# Minibinder design review: a DUF5946 family protein

The target was a DUF5946 family protein from Erythrobacteraceae, possibly a single domain of it.

Target sequence: MNHKCFACGGSFVAVEGPTHKYMLSSPGCWKAYGGVLAREYENPMLFGAVHRLTVDAYALQHPGDASDRRARQSVWVHYAALYLSLRNNEDQSRIPSIMKKLTLRTFPVLPPAPTEFDVTLEDVLAQGERNHESAVKAWADCAFHAWAELGDQTVAMLKSL

Starting binder sequence: MDIDRMTRRELLQEINRYIHEGGEDNERFYDYFYRLHGISINSMSTDLLRAVLRFLERFERER

Here is the predicted structure of the unmutated complex.
């Protein structure tokens, strides 16, 4: 009944259903991600604390097809968002406008996507609401470091804004 | 409205109303939501759509 997501490797109940258009995943993973998002939308404290990290972590572990411009943009922009959150300690309220400015440019070819992660969406789901914030932070940290090769170009792009 | 009793079609219509007809703060949410999630609200589960609509109603009331 369970299956591994082909992108992030997390194990989820096998289901039929839709997936994201360019953050490609198994349908079970996409549905499970919906559960994490619902937890955050229903709890303003969790939403305020980690929602940006949740979205960025998912995007970086579901990079999709590198030939699709939307998928490349997603990886670069979400990596930059995590850089701002984790390295620069940027005010979360400013990050969306910075991401929007980044989307106005073209992005370079991605290196080969990481395929194995120590922390996935599965781990976040396994935690209760009490541990949700710490679980998401670990997940985002894992996703961020897996893409460390993007670092120098990301810094250059952010400085050019 | 009773969000738990709304059909999926009703949920999508109301979420789209908030996104497209709300003020500047809803436009920032839409820009974030749309650019990062794409046009994927049609891919969200009905339960997730209920959570999103509750969030939008709270956000609208508190701005």
């Amino acid at each position: 009944m369970n299956h591994k997501c082909f992108a992030c490797g997390g194990s989820f109940v096998a289901v039929e259903g839709p997936t994201h258009k360019y953050m490609l995943s198994s349908p079970g993973c996409w549905k499970a991600y919906g559960g994490v998002l619902a937890r955050e939308y229903e709890n303003p404290m969790l939403f305020g604390a980690v929602h940006r990290l949740t979205v960025d972590a998912y995007a970086l572990q579901h990079p999709g097809d590198a030939s699709d411009r939307r998928a490349r943009q997603s990886v670069w922009v979400h990596y930059a968002a995590l850089y701002l959150s984790l390295r620069n300690n940027e005010d979360q309220s400013r990050i969306p406008s910075i991401m929007k400015k980044l989307t106005l440019r073209t992005f370079p070819v991605l290196p080969p996507a990481p395929t194995e992660f120590d922390v996935t969406l599965e781990d976040v789901l396994a935690q209760g609401e009490r541990n949700h914030e710490s679980a998401v932070k670990a997940w985002a940290d894992c996703a961020f470091h897996a893409w460390a090769e993007l670092g120098d170009q990301t810094v250059a792009m952010l400085k050019s804004l | 409205m009773d969000i738990d009793r709304m059909t999926r079609r009703e949920l999508l219509q109301e979420i789209n109303r908030y996104i497209h007809e709300g003020g500047e703060d809803n436009e920032r949410f839409y820009d974030y939501f749309y650019r990062l999630h794409g046009i994927s609200i049609n891919s969200m589960s009905t339960d997730l759509l209920r959570a999103v609509l509750r969030f939008l109603e709270r956000f609208e009331r508190e701005r």

All structures and outcomes here were computed from models of the interface, not measured.

## Trial 1

Leu36→Thr ranked about level with the starting design, which remained the baseline. Both side chains, in the binder's second helix, rested against target Val55, so the smaller, more polar threonine kept the contact but added none.

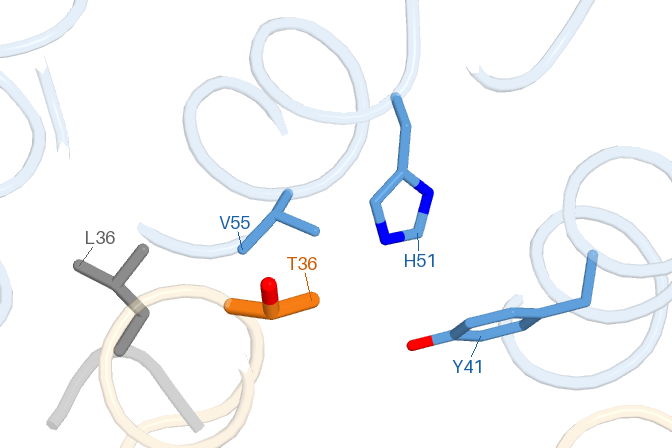
Leu36→Thr near target Tyr41, His51 and Val55, with the old binder overlaid on the new pose (old side chain gray, new orange, target residues blue). The close-ups each come from a single predicted structure, whose polar contacts are dashed; the description keeps to bonds found in a majority of the models.

## Trial 2

Met44→Phe was favored by the calculation and became the baseline. In the binder loop before the third helix, methionine had only grazed target Trp30, whereas phenylalanine packed against both Trp30 and Leu37. A broad, rigid ring probably covered this hydrophobic patch better than a flexible chain.

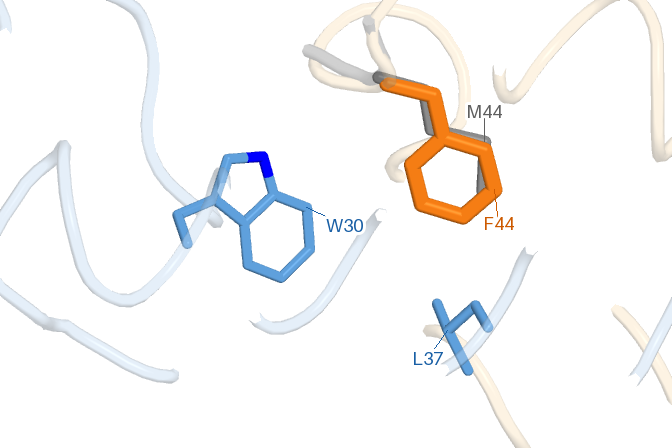
Met44→Phe beside target Trp30 and Leu37.

## Trial 3

Leu48→Met ranked far below the baseline and was dropped. This third-helix leucine had lain across target Gly34, Leu37, Ala38 and Tyr41; with methionine, the binder could not be placed reliably. Both residues are nonpolar, which suggests that shape or flexibility mattered here as well as hydrophobicity.

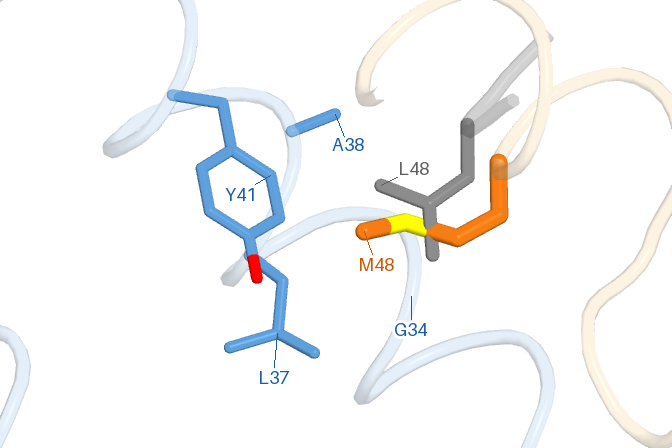
Leu48→Met with target Gly34, Leu37, Ala38 and Tyr41.

## Trial 4

Arg35→Lys/Arg54→Ile left the ranking essentially unchanged, and the baseline stood. In the second helix, Arg35 had leaned on target Thr103, while lysine only brushed Met99 and Lys100. In the third, isoleucine gave up the salt bridge to target Glu42, which also lost contact with binder Ala51. That bridge appeared dispensable in this setting.

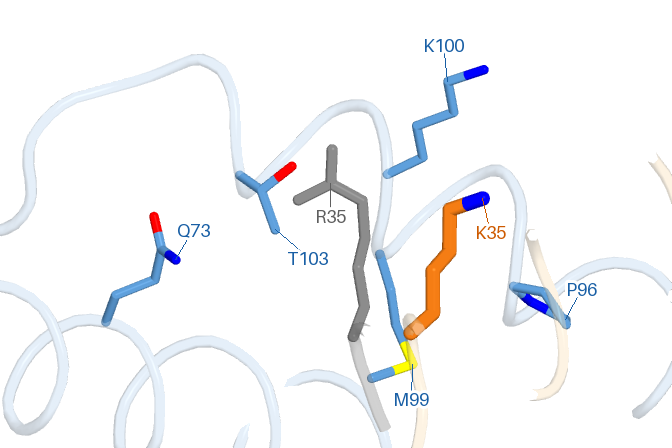
Arg35→Lys near target Met99, Lys100 and Thr103.

## Trial 5

The calculation strongly disfavored Leu48→His/Arg54→Tyr, and neither change was kept. No dependable complex emerged. Histidine brought polar atoms to a position facing target Leu37 and Ala38, and tyrosine could not form a salt bridge with target Glu42. Either may have contributed.

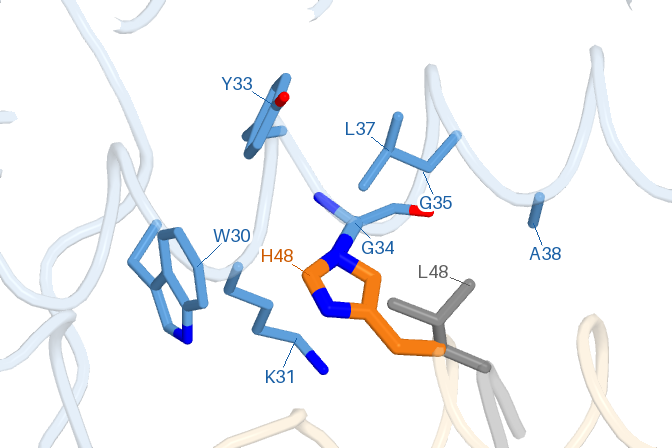
Leu48→His near target Trp30, Gly34, Leu37 and Ala38.

## Trial 6

Ser45→Glu/Leu48→Phe was superior by the score, and both changes entered the baseline. The loop serine had made no consistent contact, but glutamate lay against target Lys31, whose positive charge may have suited it. Phenylalanine covered target Leu37, Ala38 and Tyr41. Elsewhere, binder Phe29 gained contact with Tyr41, and binder Gly38 made a backbone hydrogen bond to target Tyr22. Neither change could be credited alone.

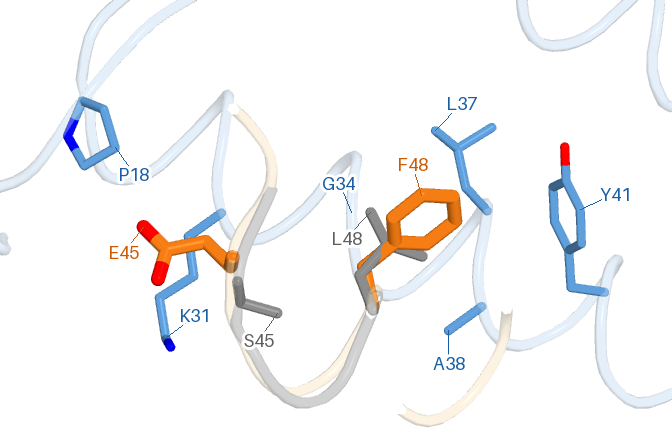
Ser45→Glu/Leu48→Phe with target Lys31, Leu37, Ala38 and Tyr41.

## Trial 7

Arg17→Ala/His37→Tyr was expected to hurt badly and was set aside. Binder Arg17, in the first helix, had no regular target partner, while His37, in the second, made a backbone hydrogen bond to target His20 and touched Leu37. The variant's placement was uncertain. Tyrosine may have been too large, though an effect of Ala17 on the binder's fold could not be excluded.

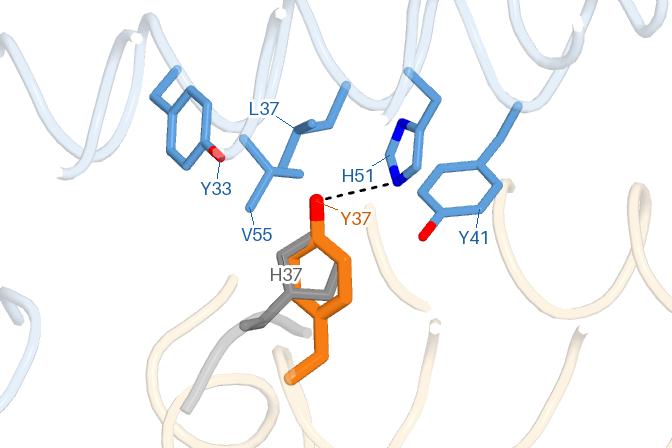
His37→Tyr among target Tyr33, Leu37, Tyr41, His51 and Val55.

## Trial 8

Asp31→Phe/Val52→Phe ranked lower, leaving the baseline in place. In the second helix, Phe31 reached target Lys100, where aspartate had made no lasting contact. In the third, Phe52 met target Tyr41 as valine had. However, the binder shifted, gaining contacts with target Pro18, Arg52 and Val55 while its Phe29 left Tyr41. The larger ring at binder position 52 may have crowded that tyrosine.

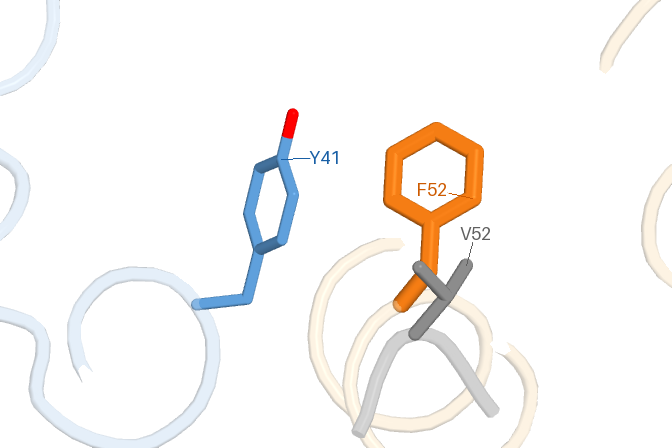
Val52→Phe beside target Tyr41.

## Trial 9

Ala51→Ser/Arg58→Pro, both in the third helix, was inferior by the score and was not adopted. Serine kept alanine's contacts with target Ala38 and Glu42 and added a hydrogen bond to the latter. Proline lost arginine's hydrogen bond to the target Tyr41 backbone and its contact with Pro44. Those losses, or proline's tendency to break helices, plausibly outweighed the new bond.

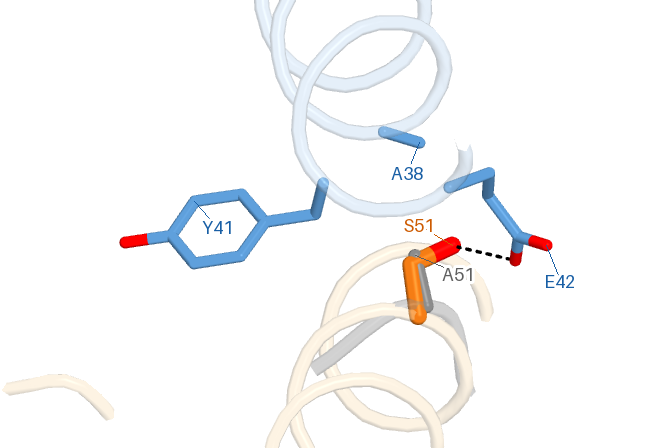
Ala51→Ser with target Ala38, Tyr41 and Glu42.

## Trial 10

Leu36→Met/Glu45→Met ranked higher and became the baseline. Where leucine had touched only target Val55, Met36 also reached His51 and Arg52. Binder Met45 kept contact with target Lys31 and added Gly17 and Pro18. Methionine's long, flexible chain seemed to suit both sites, although their contributions were not separated.

Binder Tyr32 and Ile39 also gained contacts with target Phe47 and Lys21, respectively, and binder His37 hydrogen-bonded to target Tyr41. Binder Arg35 stopped packing against target Lys100.

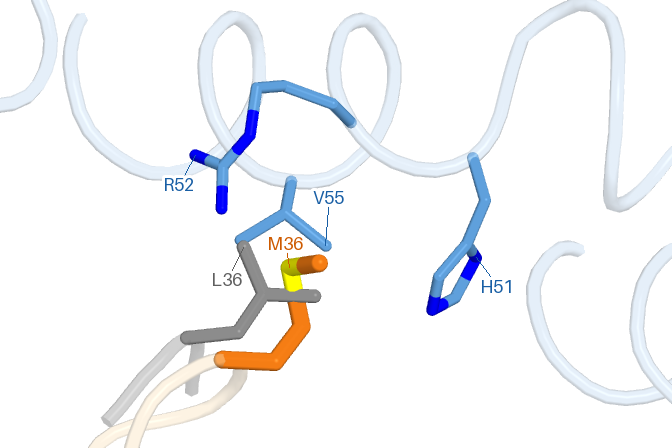
Leu36→Met with target His51, Arg52 and Val55.

## Trial 11

Tyr34→Met/Phe48→Tyr was heavily disfavored by the calculation and was discarded. No trustworthy binding arrangement was predicted. Binder Tyr34, in the second helix, had only skimmed target Arg70, whereas Phe48 sat on target Gly34, Leu37, Ala38 and Tyr41. Burying a hydroxyl on that largely nonpolar surface may have been costly, but losing Tyr34 could also have mattered.

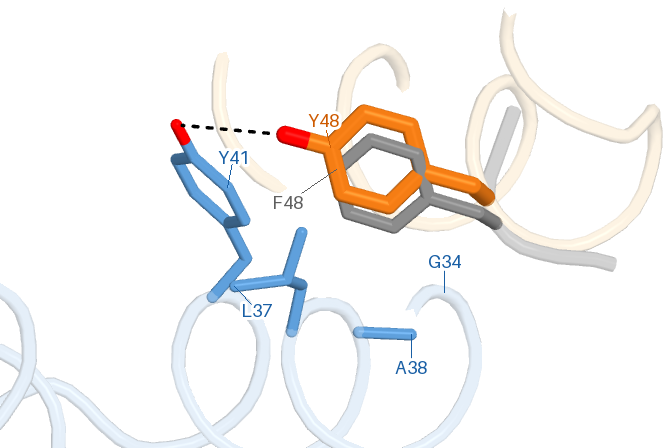
Phe48→Tyr with target Gly34, Leu37, Ala38 and Tyr41.

## Trial 12

With Phe44→His/Ala51→Thr, the design ranked far lower, so the baseline held. The binder's position was too uncertain to assign contacts. Histidine probably suited target Trp30 and Leu37 less well than the nonpolar phenylalanine, and branched threonine may have lacked room where alanine met target Ala38 and Glu42.

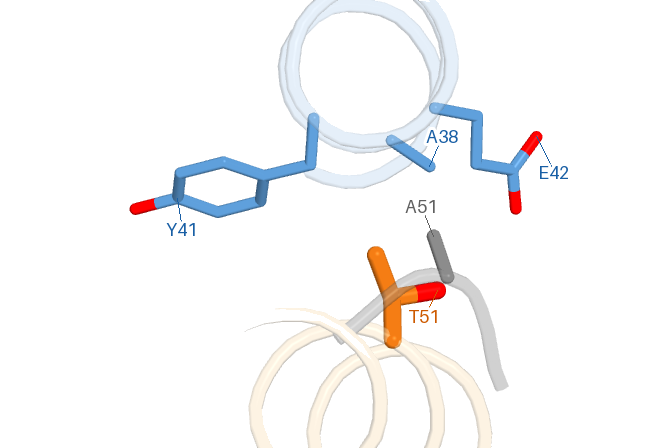
Ala51→Thr near target Ala38, Tyr41 and Glu42.

## Trial 13

Tyr34→Arg/Val52→Ser was markedly inferior by the score and was not kept. Arginine found no stable partner in place of tyrosine's faint contact with target Arg70. Serine scarcely reached target Tyr41, against which valine had packed, and binder Arg58 came away from target Pro44. Reduced nonpolar cover on Tyr41 was a plausible cause, though it was not isolated.

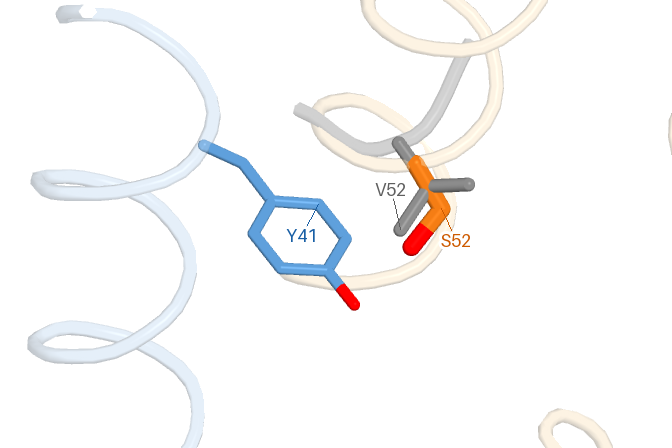
Val52→Ser beside target Tyr41.

## Trial 14

Phe29→Tyr/Phe33→Tyr was expected to hurt severely, and the baseline was retained. Both second-helix phenylalanines had pressed against target Tyr41, and the variant could not be positioned with confidence. As each change added only a hydroxyl, this aromatic cluster appeared sensitive to extra bulk or polarity at one or both sites.

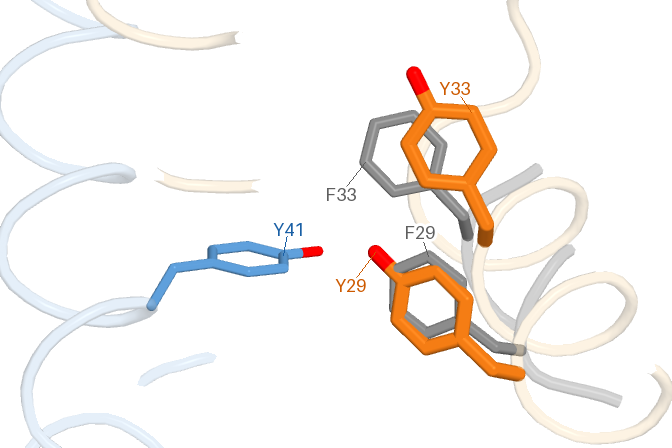
Phe29→Tyr/Phe33→Tyr near target Tyr41, with the variant overlaid on the earlier design's pose.

## Trial 15

The calculation favored Arg35→Asp/Phe48→Val, and both changes were carried forward. Aspartate made no persistent contact, but it removed a positive charge near target Lys100, possibly easing repulsion. The compact valine retained target Gly34, Leu37 and Tyr41 while giving up Ala38.

Binder His37 gained a hydrogen bond to target His51, and binder Phe55 met target Phe47. In the binder loop, Met45 traded target Gly17 and Pro18 for Gly34, and Ser43 lost its backbone hydrogen bond to target Trp30. The gain could have come from charge relief, repacking or both.

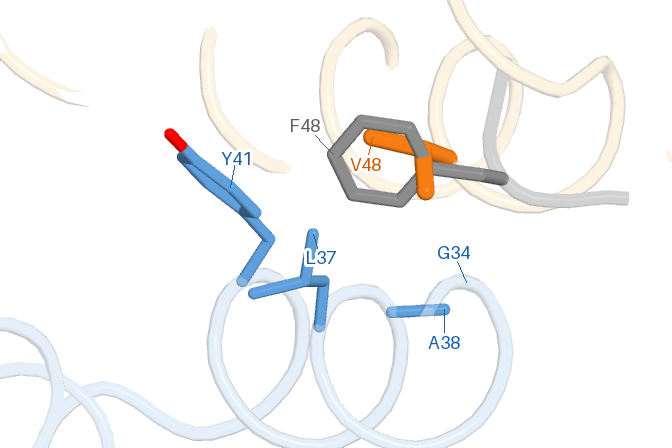
Phe48→Val with target Gly34, Leu37, Ala38 and Tyr41.

## Trial 16

Val48→Asn/Arg54→Lys ranked far lower and was dropped. The modelled complex was unreliable. Lysine preserved the charge that had paired with target Glu42, so the likelier cause was asparagine's polar amide replacing valine against target Gly34, Leu37 and Tyr41, although neither change was tested alone.

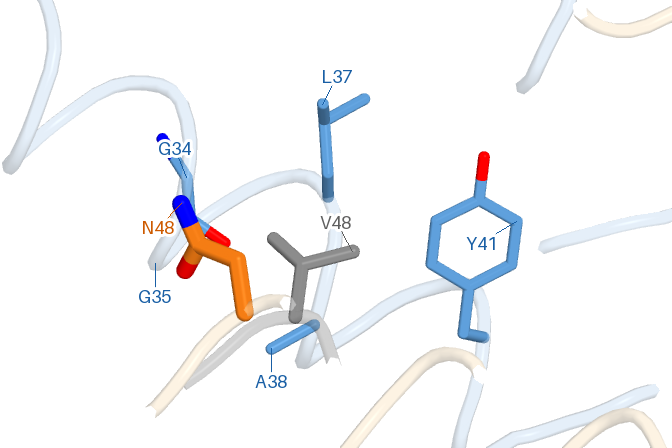
Val48→Asn near target Gly34, Leu37, Ala38 and Tyr41.

## Trial 17

By the score, Met36→Asn/Val52→Phe was far inferior, and the baseline stayed. Asparagine lost methionine's contacts with target His51, Arg52 and Val55, merely brushing Tyr22 and Thr103 as the binder moved. Binder Phe52 still met target Tyr41, but Phe29 no longer did, and binder His37 parted from target His20 and Leu37. New contacts with target Trp30 and Tyr41 apparently did not compensate.

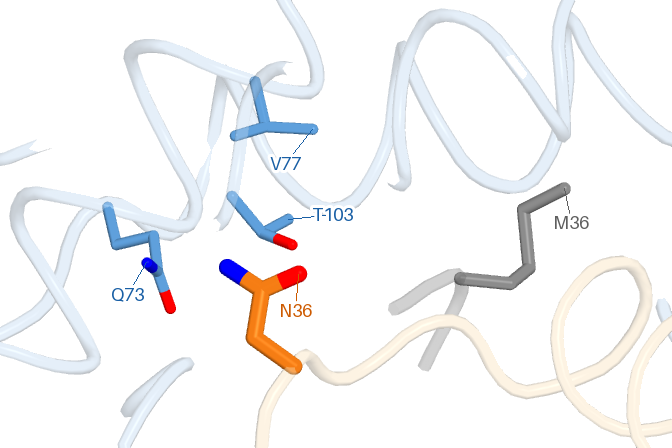
Met36→Asn near target Gln73, Val77 and Thr103, with the old binder overlaid on the new pose.

## Trial 18

Tyr34→Ser/Val52→Phe was strongly disfavored by the calculation and was set aside. Binder position 34 had no consistent contact before or after, and position 52 stayed on target Tyr41. The binder shifted again: its Asp31 gained a salt bridge to target Lys100, but its Phe29 left Tyr41 and its Met36 left target His51 and Arg52. Crowding by Phe52 would fit this pattern, as might a structural role for Tyr34.

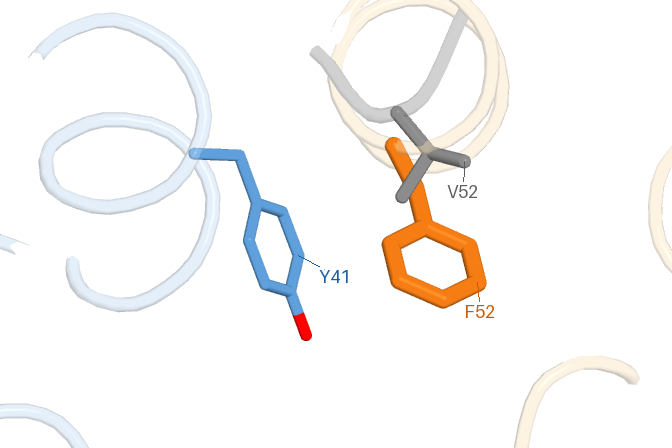
Val52→Phe next to target Tyr41.

## Trial 19

His37→Tyr/Val52→Phe ranked far below the baseline and was not adopted. Histidine had touched target Leu37 and made hydrogen bonds to His20, Tyr41 and His51; tyrosine only grazed target His78. Binder Phe52 kept contact with Tyr41, but the displaced binder's Phe29 and Phe33 lost it, and its Tyr32 left target Phe47. Either enlarged side chain could have unseated the second helix.

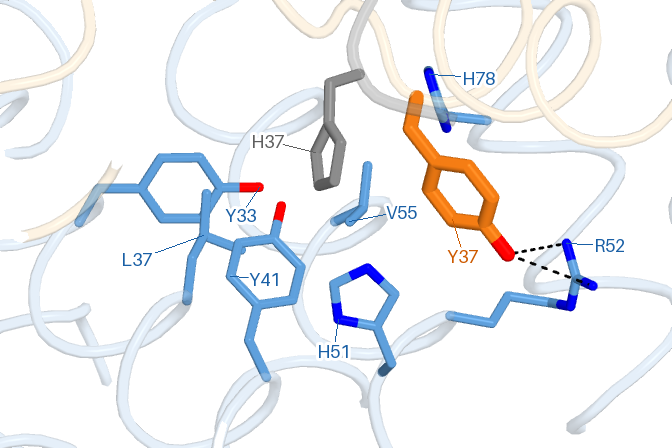
His37→Tyr with target Leu37, Tyr41, His51 and His78.

## Final design

The best design came from trial 15 and carried Arg35→Asp/Leu36→Met/Met44→Phe/Ser45→Met/Leu48→Val. It ranked far higher than the start, and its interface was predicted with confidence.

Final binder sequence: MDIDRMTRRELLQEINRYIHEGGEDNERFYDYFYDMHGISINSFMTDVLRAVLRFLERFERER

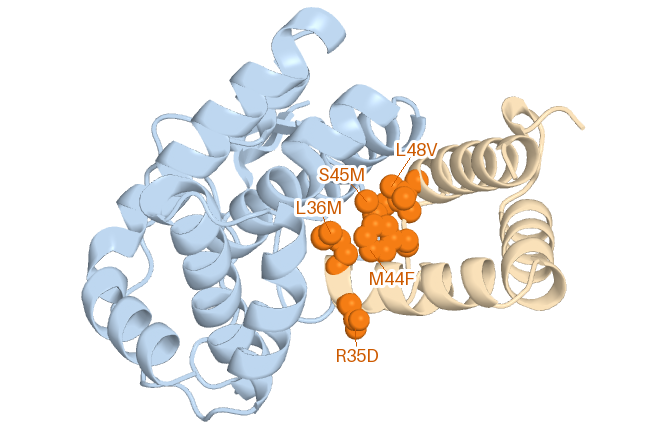
The final complex, with the target pale blue, the binder pale orange and side chains that differ from the start shown as orange spheres.

## What the predictions favored

The predictions favored close nonpolar packing around target Tyr41, supplied by binder Phe29, Phe33, Val48, Val52 and Phe55. They also favored a nonpolar ring at binder position 44, over target Trp30 and Leu37; Phe44 was the only improvement traced to a single change. Binder position 48 was selective: leucine was tolerated, and phenylalanine and valine each appeared in favored pairs, but methionine alone ranked far lower.

Around this core, the best design used His37 for hydrogen bonds to target His20, Tyr41 and His51, and a small Ala51 against target Ala38 and Glu42. Long, flexible methionines at binder positions 36 and 45 reached the target's His51 to Val55 surface and its Trp30 region, respectively. Binder Arg58 hydrogen-bonded to the target Tyr41 backbone, while the salt bridge from binder Arg54 seemed optional. Removing the positive charge at binder position 35, near target Lys100, accompanied a gain.

The predictions argued against polar groups at binder position 48 and against replacing Val52 with serine or phenylalanine; every Phe52 variant shifted and separated Phe29 from target Tyr41. Binders with Tyr37, the Tyr29/Tyr33 pair, Asn36, His44, Thr51 or Pro58 were also disfavored, as was every variant that replaced Tyr34, whose sparse contacts offered no explanation. All of these came from paired changes, so the individual costs remained uncertain.